Mutating a minibinder against an Aliidiomarina acetyltransferase

A loop tyrosine marks this site, offering a binder its ring, its hydroxyl and its backbone. It belongs to our target, the [SSU ribosomal protein S18P]-alanine acetyltransferase from Aliidiomarina. All structures and binding effects here are computed, and none has been tested experimentally.

Target sequence: MSAVCLKPDLALVHFDPTEPEFYLLECAAHGAPWSRAMFIQCSGRLYRTRALYAAGQLVGFSICYLVADEVTLMNIAVHPKHQGNGYGRVLFQDIIDFISDQHGQRQRTLFLEVRESNHAAIALYQRFGLSDIGRRPGYYPPIPPATANETAVVMRLGQGHA

Starting binder, 64 residues: SREELIKRFLKEFQERYEKAKKEGDKEEFKKLLRDVITFVFNNNADSEEFRKLIEKTQEALKEL

This is the structural model for those sequences.
């Protein structure tokens, strides 16, 4: 897989989590958003924070945590007004490109956790080749009005060829 | 409950940490760090205890 060929009206850039528009997007996109205090901690050097703009408008972001040869997708969001346009796929491809060398060989392992009920995200990750490697029962807080904690599915994409 | 989840996480984490430290298990330290970071963010479990645990685990991993 060659490097991502980004459409002319799309831009992927580093973002500063302390800028308020990003936390506003976090709250708009997630039913159980992180606290602002947790969100702004991602300004630290072990976090990779990427924002997607379409025609100059902020449409989404991703946040990854970096440990040695491992990358963990901590958070990925597309603003509700911009969902259904493939922006989640663009954000995820940006992560795949980051962990891969110029020949498309992955140099880092990717991990993520996803709500068991988030079938669209799981399907997307499976199309990118991630495997389901386990479950964490009761891991996620409920999304109101639900009251029960939700199971996380743990997924992995290993190093090597795409 | 959230309090029970935190208590269980910390107990399991400490047991895994001590074993990994004794064995010099770099792969387990990477997993431990991934696990505590994701747990803290997804459960809004930010505390001085967790911050120190993360720092301690990061430092241990660097030494391996």
């Amino acid at each position: 897989m060659s490097a991502v060929c980004l459409k002319p009206d799309l831009a992927l850039v580093h973002f500063d989590p302390t800028e308020p528009e990003f936390y506003l997007l976090e709250c708009a996109a997630h039913g159980a958003p992180w606290s602002r205090a947790m969100f702004i901690q991602c300004s630290g050097r072990l976090y990779r924070t990427r924002a997607l703009y379409a025609a100059g408008q902020l449409v989404g972001f991703s946040i990854c945590y970096l440990v040695a040869d491992e990358v963990t997708l901590m958070n990925i969001a597309v603003h509700p007004k911009h969902q259904g346009n493939g922006y989640g796929r663009v954000l995820f491809q940006d992560i795949i490109d980051f962990i891969s060398d110029q020949h498309g060989q992955r140099q880092r392992t990717l991990f993520l956790e996803v709500r068991e009920s988030n079938h669209a995200a799981i399907a997307l990750y499976q199309r990118f080749g991630l495997s389901d490697i386990g479950r964490r029962p009761g891991y996620y807080p409920p999304i109101p009005p639900a009251t029960a904690n939700e199971t996380a599915v743990v997924m992995r994409l290993g190093q090597g060829h795409a | 409950s959230r309090e029970e989840l935190i208590k269980r996480f910390l107990k399991e984490f400490q047991e895994r940490y001590e074993k990994a430290k004794k064995e010099g298990d770099k792969e387990e330290f990477k997993k431990l760090l991934r696990d505590v970071i994701t747990f803290v963010f997804n459960n809004n479990a930010d505390s001085e205890e967790f911050r120190k645990l993360i720092e301690k685990t990061q430092e241990a991993l660097k030494e391996l």

The binder presents mainly its second helix. There, K30, R34 and D35 form salt bridges with the target's D69, E70 and R136, respectively. Binder F41 sits among target W34, M38, C42, Y47 and M74, and the helix ends against that tyrosine, Y139. Each variant is made from the parent sequence, meaning the best design so far.

1. Against the target, V40E+N44A makes for an essentially unchanged binder in the prediction. Position 40 gives up most of its packing against target M38, and alanine in the following loop cannot keep the hydrogen bond to target S35. Neither contact seems essential, and the parent sequence stays.

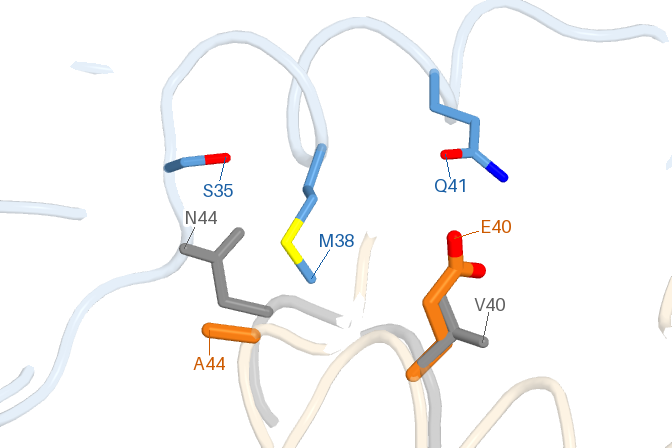
V40E+N44A near target S35, M38 and Q41, with old side chains gray, new ones orange and target residues blue. In every panel, a dashed line is a polar contact in that particular model; only those that persist from model to model count as bonds in the text.

2. In silico, D35E+T38L+N43Q should raise affinity. The longer E35 keeps the salt bridge to target R136, now also rests against it, and no longer lies close to the target's acidic E113. L38 trades hydrogen bonds with target Y139 for added packing against target T72, while Q43 still reaches that tyrosine's backbone. This becomes the parent sequence.

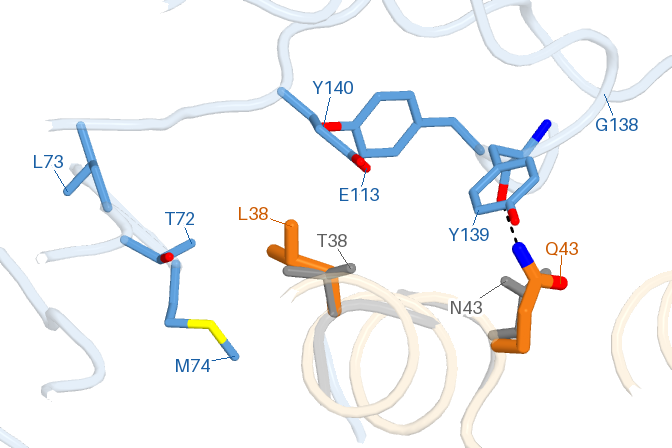
T38L and N43Q with target T72, M74, E113 and Y139.

3. For L5E+K30A+I37V+N44H, the computed verdict is an equivalent binder. The salt bridges to target D69 and R136 both disappear, while H44 leaves target S35 to lie against A32, W34 and M38. V37 preserves the isoleucine's contacts, and position 5 remains peripheral. Gains may offset losses, or each may matter little. The parent sequence stays.

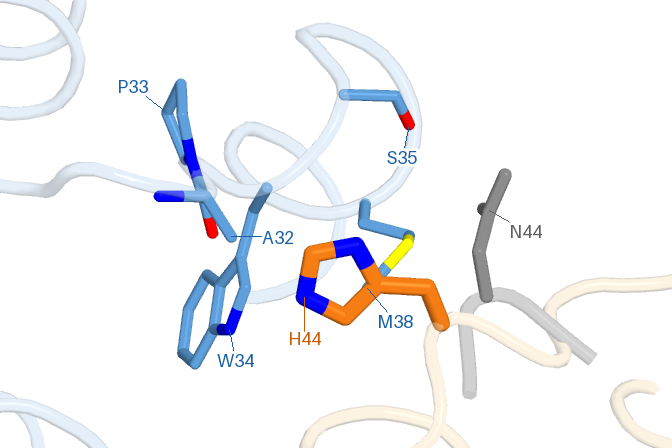
N44H with target A32, W34, S35 and M38.

4. Relative to the parent sequence, L38T+Q43N is predicted to leave binding about the same, and it is not kept. T38 exchanges packing against target T72 for hydrogen bonds to E113 and Y139, and either amide at binder position 43 reaches the target backbone. This variant differs from the start only by D35E, which suggests that the glutamate supplies most of the earlier gain.

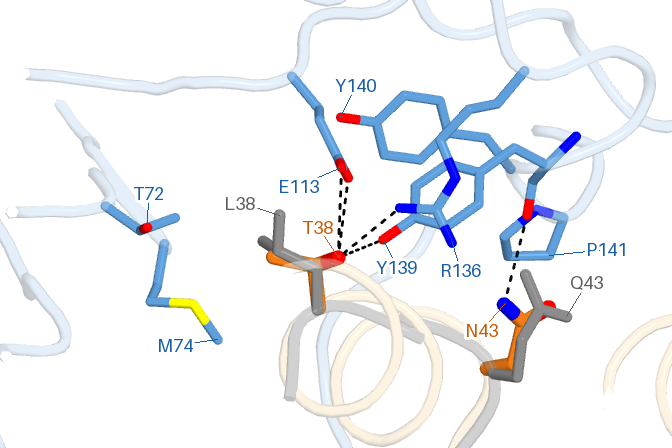
L38T+Q43N with target T72, M74, E113 and Y139.

5. With R34A+F39Y, the modeled binder holds far more weakly than the parent sequence and is dropped. Alanine loses both the salt bridge to target E70 and the packing against F111. Binder Y39 makes closer contact with target Y139, so the missing arginine is the likelier cause.

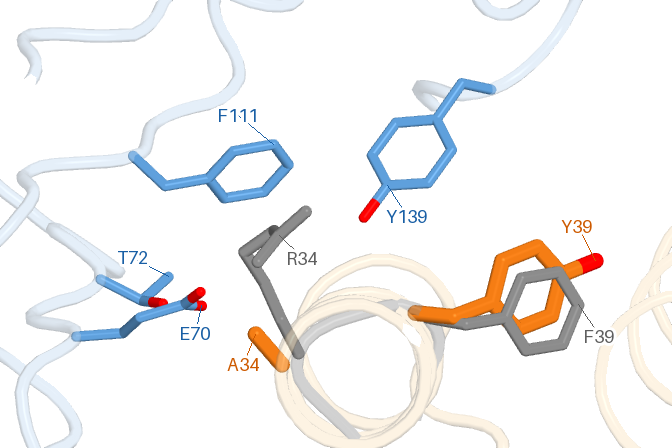
R34A+F39Y with target E70, T72, F111 and Y139.

6. F9W+E35Q+L38F makes for a worse predicted binder, so the parent sequence stands. W9, on the first helix, gains a hydrogen bond to target Y139, and F38 extends to target L112, but neutral Q35 cannot form a salt bridge with target R136. The lost charge or the bulkier rings may outweigh the new contacts.

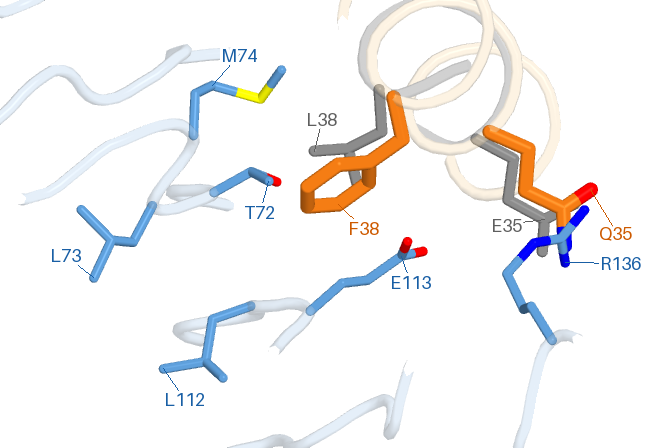
E35Q and L38F with target M74, L112, E113 and R136.

7. By calculation, I37K+N44M should hardly alter affinity. K37 still lies against target Y65 and M74, as lysine's long hydrocarbon stem allows, and adds a hydrogen bond to target Y47, which binder F41 no longer contacts. M44 swaps the bond to target S35 for packing against A32 and M38. Neither mutation is carried forward.

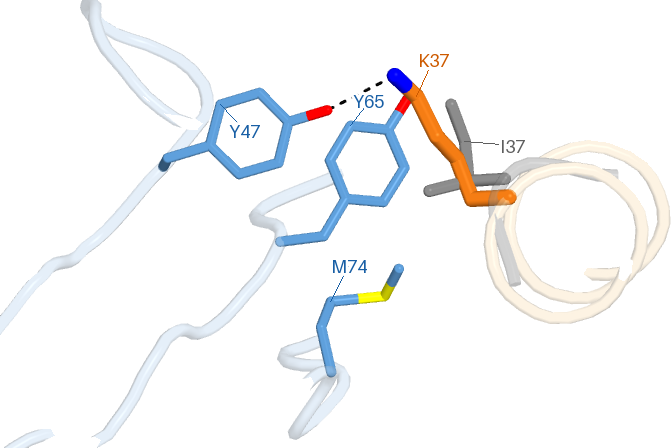
I37K with target Y47, Y65 and M74.

8. The predicted verdict on F13Y+Q58L is an improved binder, and it becomes the parent sequence. On the third helix, position 58 exchanges a hydrogen bond to target Y65 for hydrophobic contact with V67. Leucine plausibly suits this nonpolar patch, although Y13, which has no stable contact with the target, could contribute through the binder's fold.

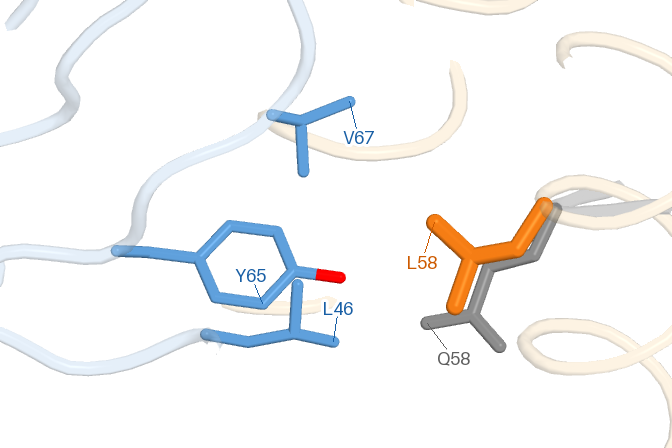
Q58L with target L46, Y65 and V67.

9. Compared with the parent sequence, K30R+Q43N+R51L+L58R is predicted to give a much poorer binder and is discarded. R30 loses the salt bridge to target D69, and R58 shifts from target V67 to L46. L51 loses a glancing contact with target Q41, while N43 keeps its hydrogen bond. Since earlier variants tolerate changes at 30 and 43, I suspect the charge beside the nonpolar patch.

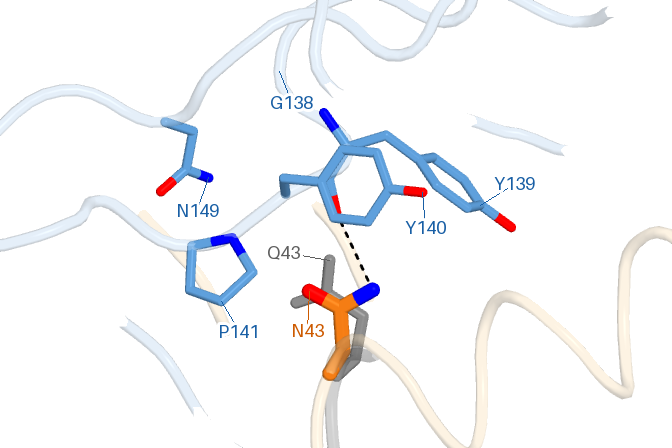
Q43N with target G138, Y139, Y140 and P141.

10. With R34S+I54A, computed binding is far weaker than for the parent sequence, which stays. S34 hydrogen-bonds to target T72 and still touches F111, but cannot replace the salt bridge to E70. That points again to the arginine's charge and reach, though trimming I54, which only grazes target Y65, might also loosen the binder's fold.

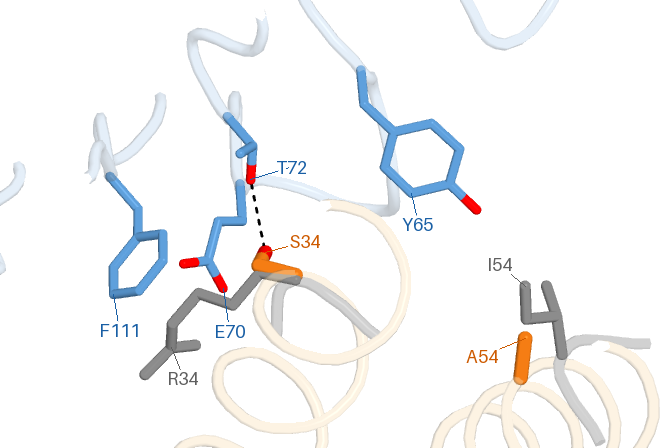
R34S+I54A with target Y65, E70, T72 and F111.

11. Against the target, F9M+F29L+L33V+I37T is expected to make for a better binder, and all four mutations are carried forward. V33 settles onto target V67, and T37 gives up target M74 but adds a hydrogen bond to Y65. Neither M9 nor L29 steadily contacts the target. The smaller side chains at 33 and 37 may fit this strand better, but no mutation is tested alone.

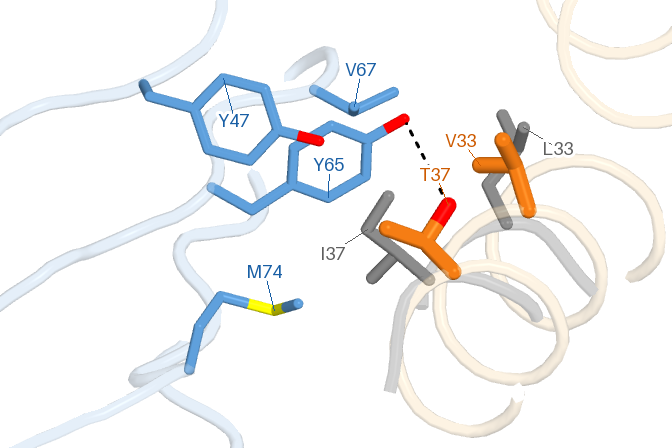
L33V and I37T with target Y47, Y65, V67 and M74.

12. In silico, R34I+E35Q+N42L+L58M should lower affinity, and it is set aside. I34 spreads over target Y65, V67, E70 and T72, but positions 34 and 35 both lose their salt bridges. L42 forfeits a hydrogen bond to target W34, and M58 loses touch with target L46. Binder K30 now pairs with target E70, perhaps softening the loss.

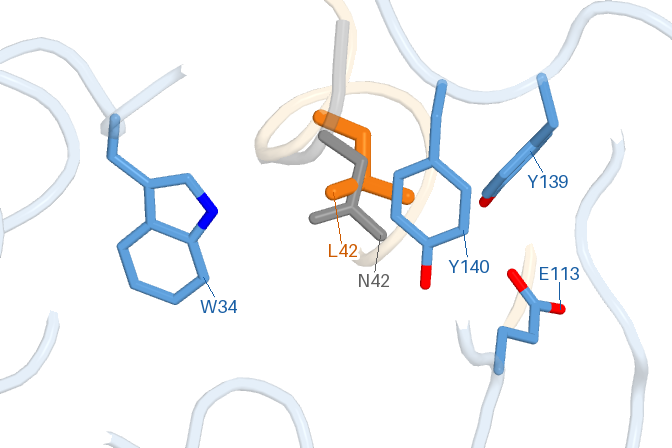
N42L with target W34, E113, Y139 and Y140.

13. For R34L+F39M, the modeled verdict is a severely impaired binder, so the parent sequence remains. L34 lies against target Y65, V67 and E70 with no charge to offer the glutamate. M39 keeps the backbone hydrogen bond to target Y139 and adds packing there. Hydrophobic contact appears to be a poor substitute for the arginine's ion pair.

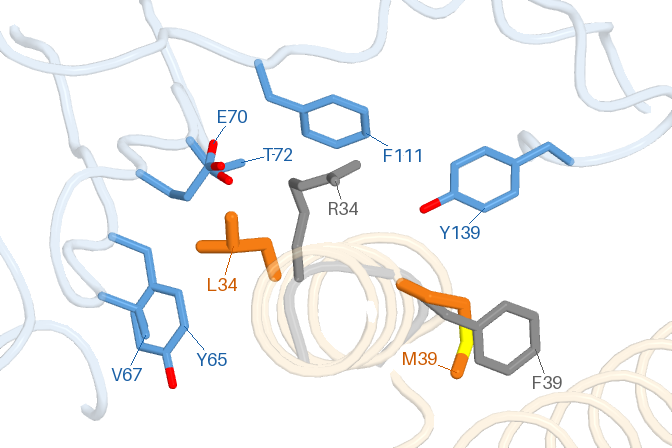
R34L+F39M with target Y65, V67, E70 and Y139.

14. Against the parent sequence, V33L+T37S+L38M+F39M is predicted to leave a poorer binder and is not retained. The methionines preserve the existing contacts, and L33 adds one with target Y65. However, S37 loses the hydrogen bond to that tyrosine, and binder E35 loses its salt bridge to target R136. Either could contribute, though variant 3 loses the same bridge without net cost.

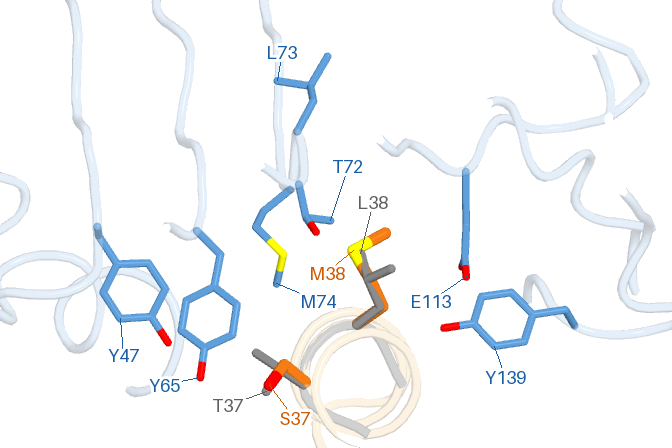
T37S and L38M with target Y65, T72, M74 and E113.

15. With R34H+L38W+N42G+Q43K, the binder is expected to bind far more weakly than the parent sequence and is rejected. The replaced residues had engaged target E70, M74, W34 and Y139, among others. This variant cannot be placed reliably on the target, so there are no new contacts to explain the result.

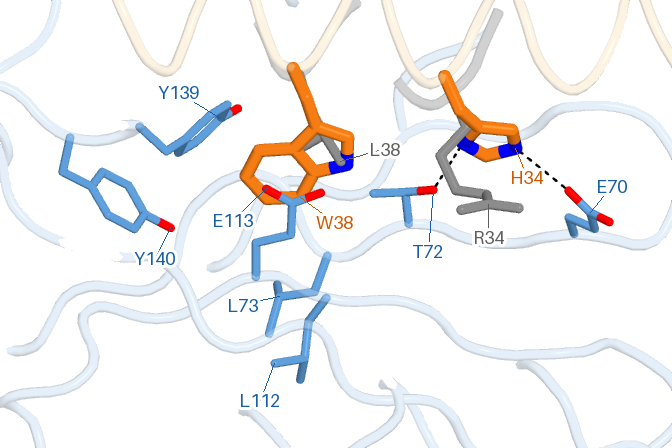
R34H and L38W with target E70, T72, E113 and Y139.

16. R2H+R51W makes for about the same predicted binding, and the parent sequence stays. H2 loses a faint contact with target P141. On the third helix, W51 lies against target M38 and Q41, while binder D46 loses its hydrogen bond to that glutamine, possibly an even trade.

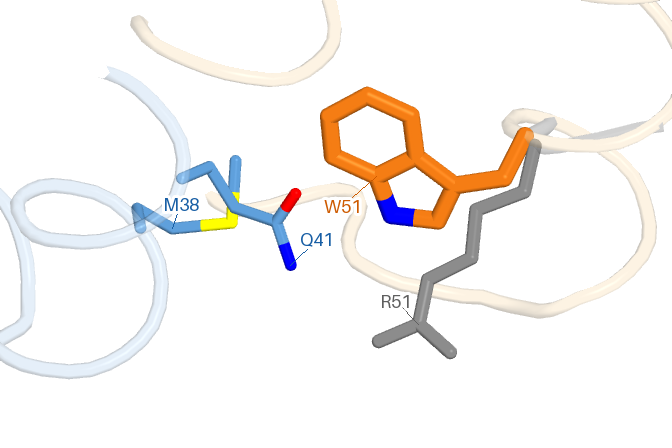
R51W with target M38 and Q41.

The best design overall is variant 11, which has a confidently modeled interface and is predicted to bind far better than the start. It carries F9M+F13Y+F29L+L33V+D35E+I37T+T38L+N43Q+Q58L.

Final sequence: SREELIKRMLKEYQERYEKAKKEGDKEELKKLVREVTLFVFNQNADSEEFRKLIEKTLEALKEL

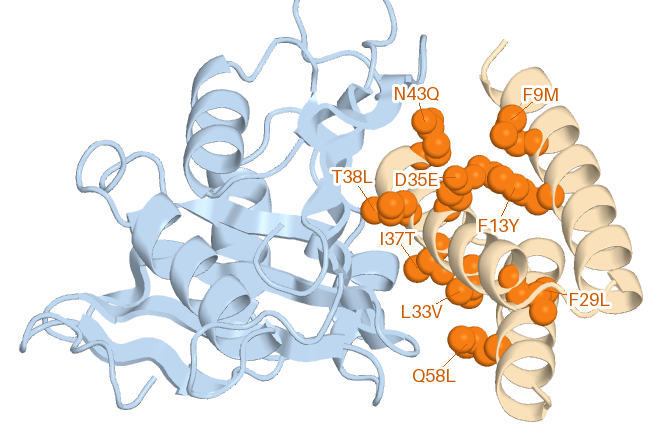
The final complex, with the target pale blue, the binder pale orange and side chains that differ from the start as orange spheres.

The predictions favor, above all, an arginine at binder position 34, paired with target E70 and resting on T72 and F111. Every variant replacing it fares worse, although each also carries other mutations. Next to it they favor glutamate at 35, facing target R136. The salt bridge from binder K30 appears more dispensable.

Along the target's L46, Y65 and V67, the favored combination is valine at binder position 33, a hydrogen-bonding threonine at 37 and leucine at 58. Near target Y139, leucine or threonine serves at 38, and either amide at 43. Binder F41 sits in an aromatic, sulfur-rich pocket and N42 bonds to target W34, but the first is never mutated and the second never alone, so their importance is inferred mainly from structure. Positions 40, 44 and 51 tolerate some change. The predictions argue against removing the charge at 34 and, less firmly, against glutamine at 35, large aromatics at 38 and arginine at 58.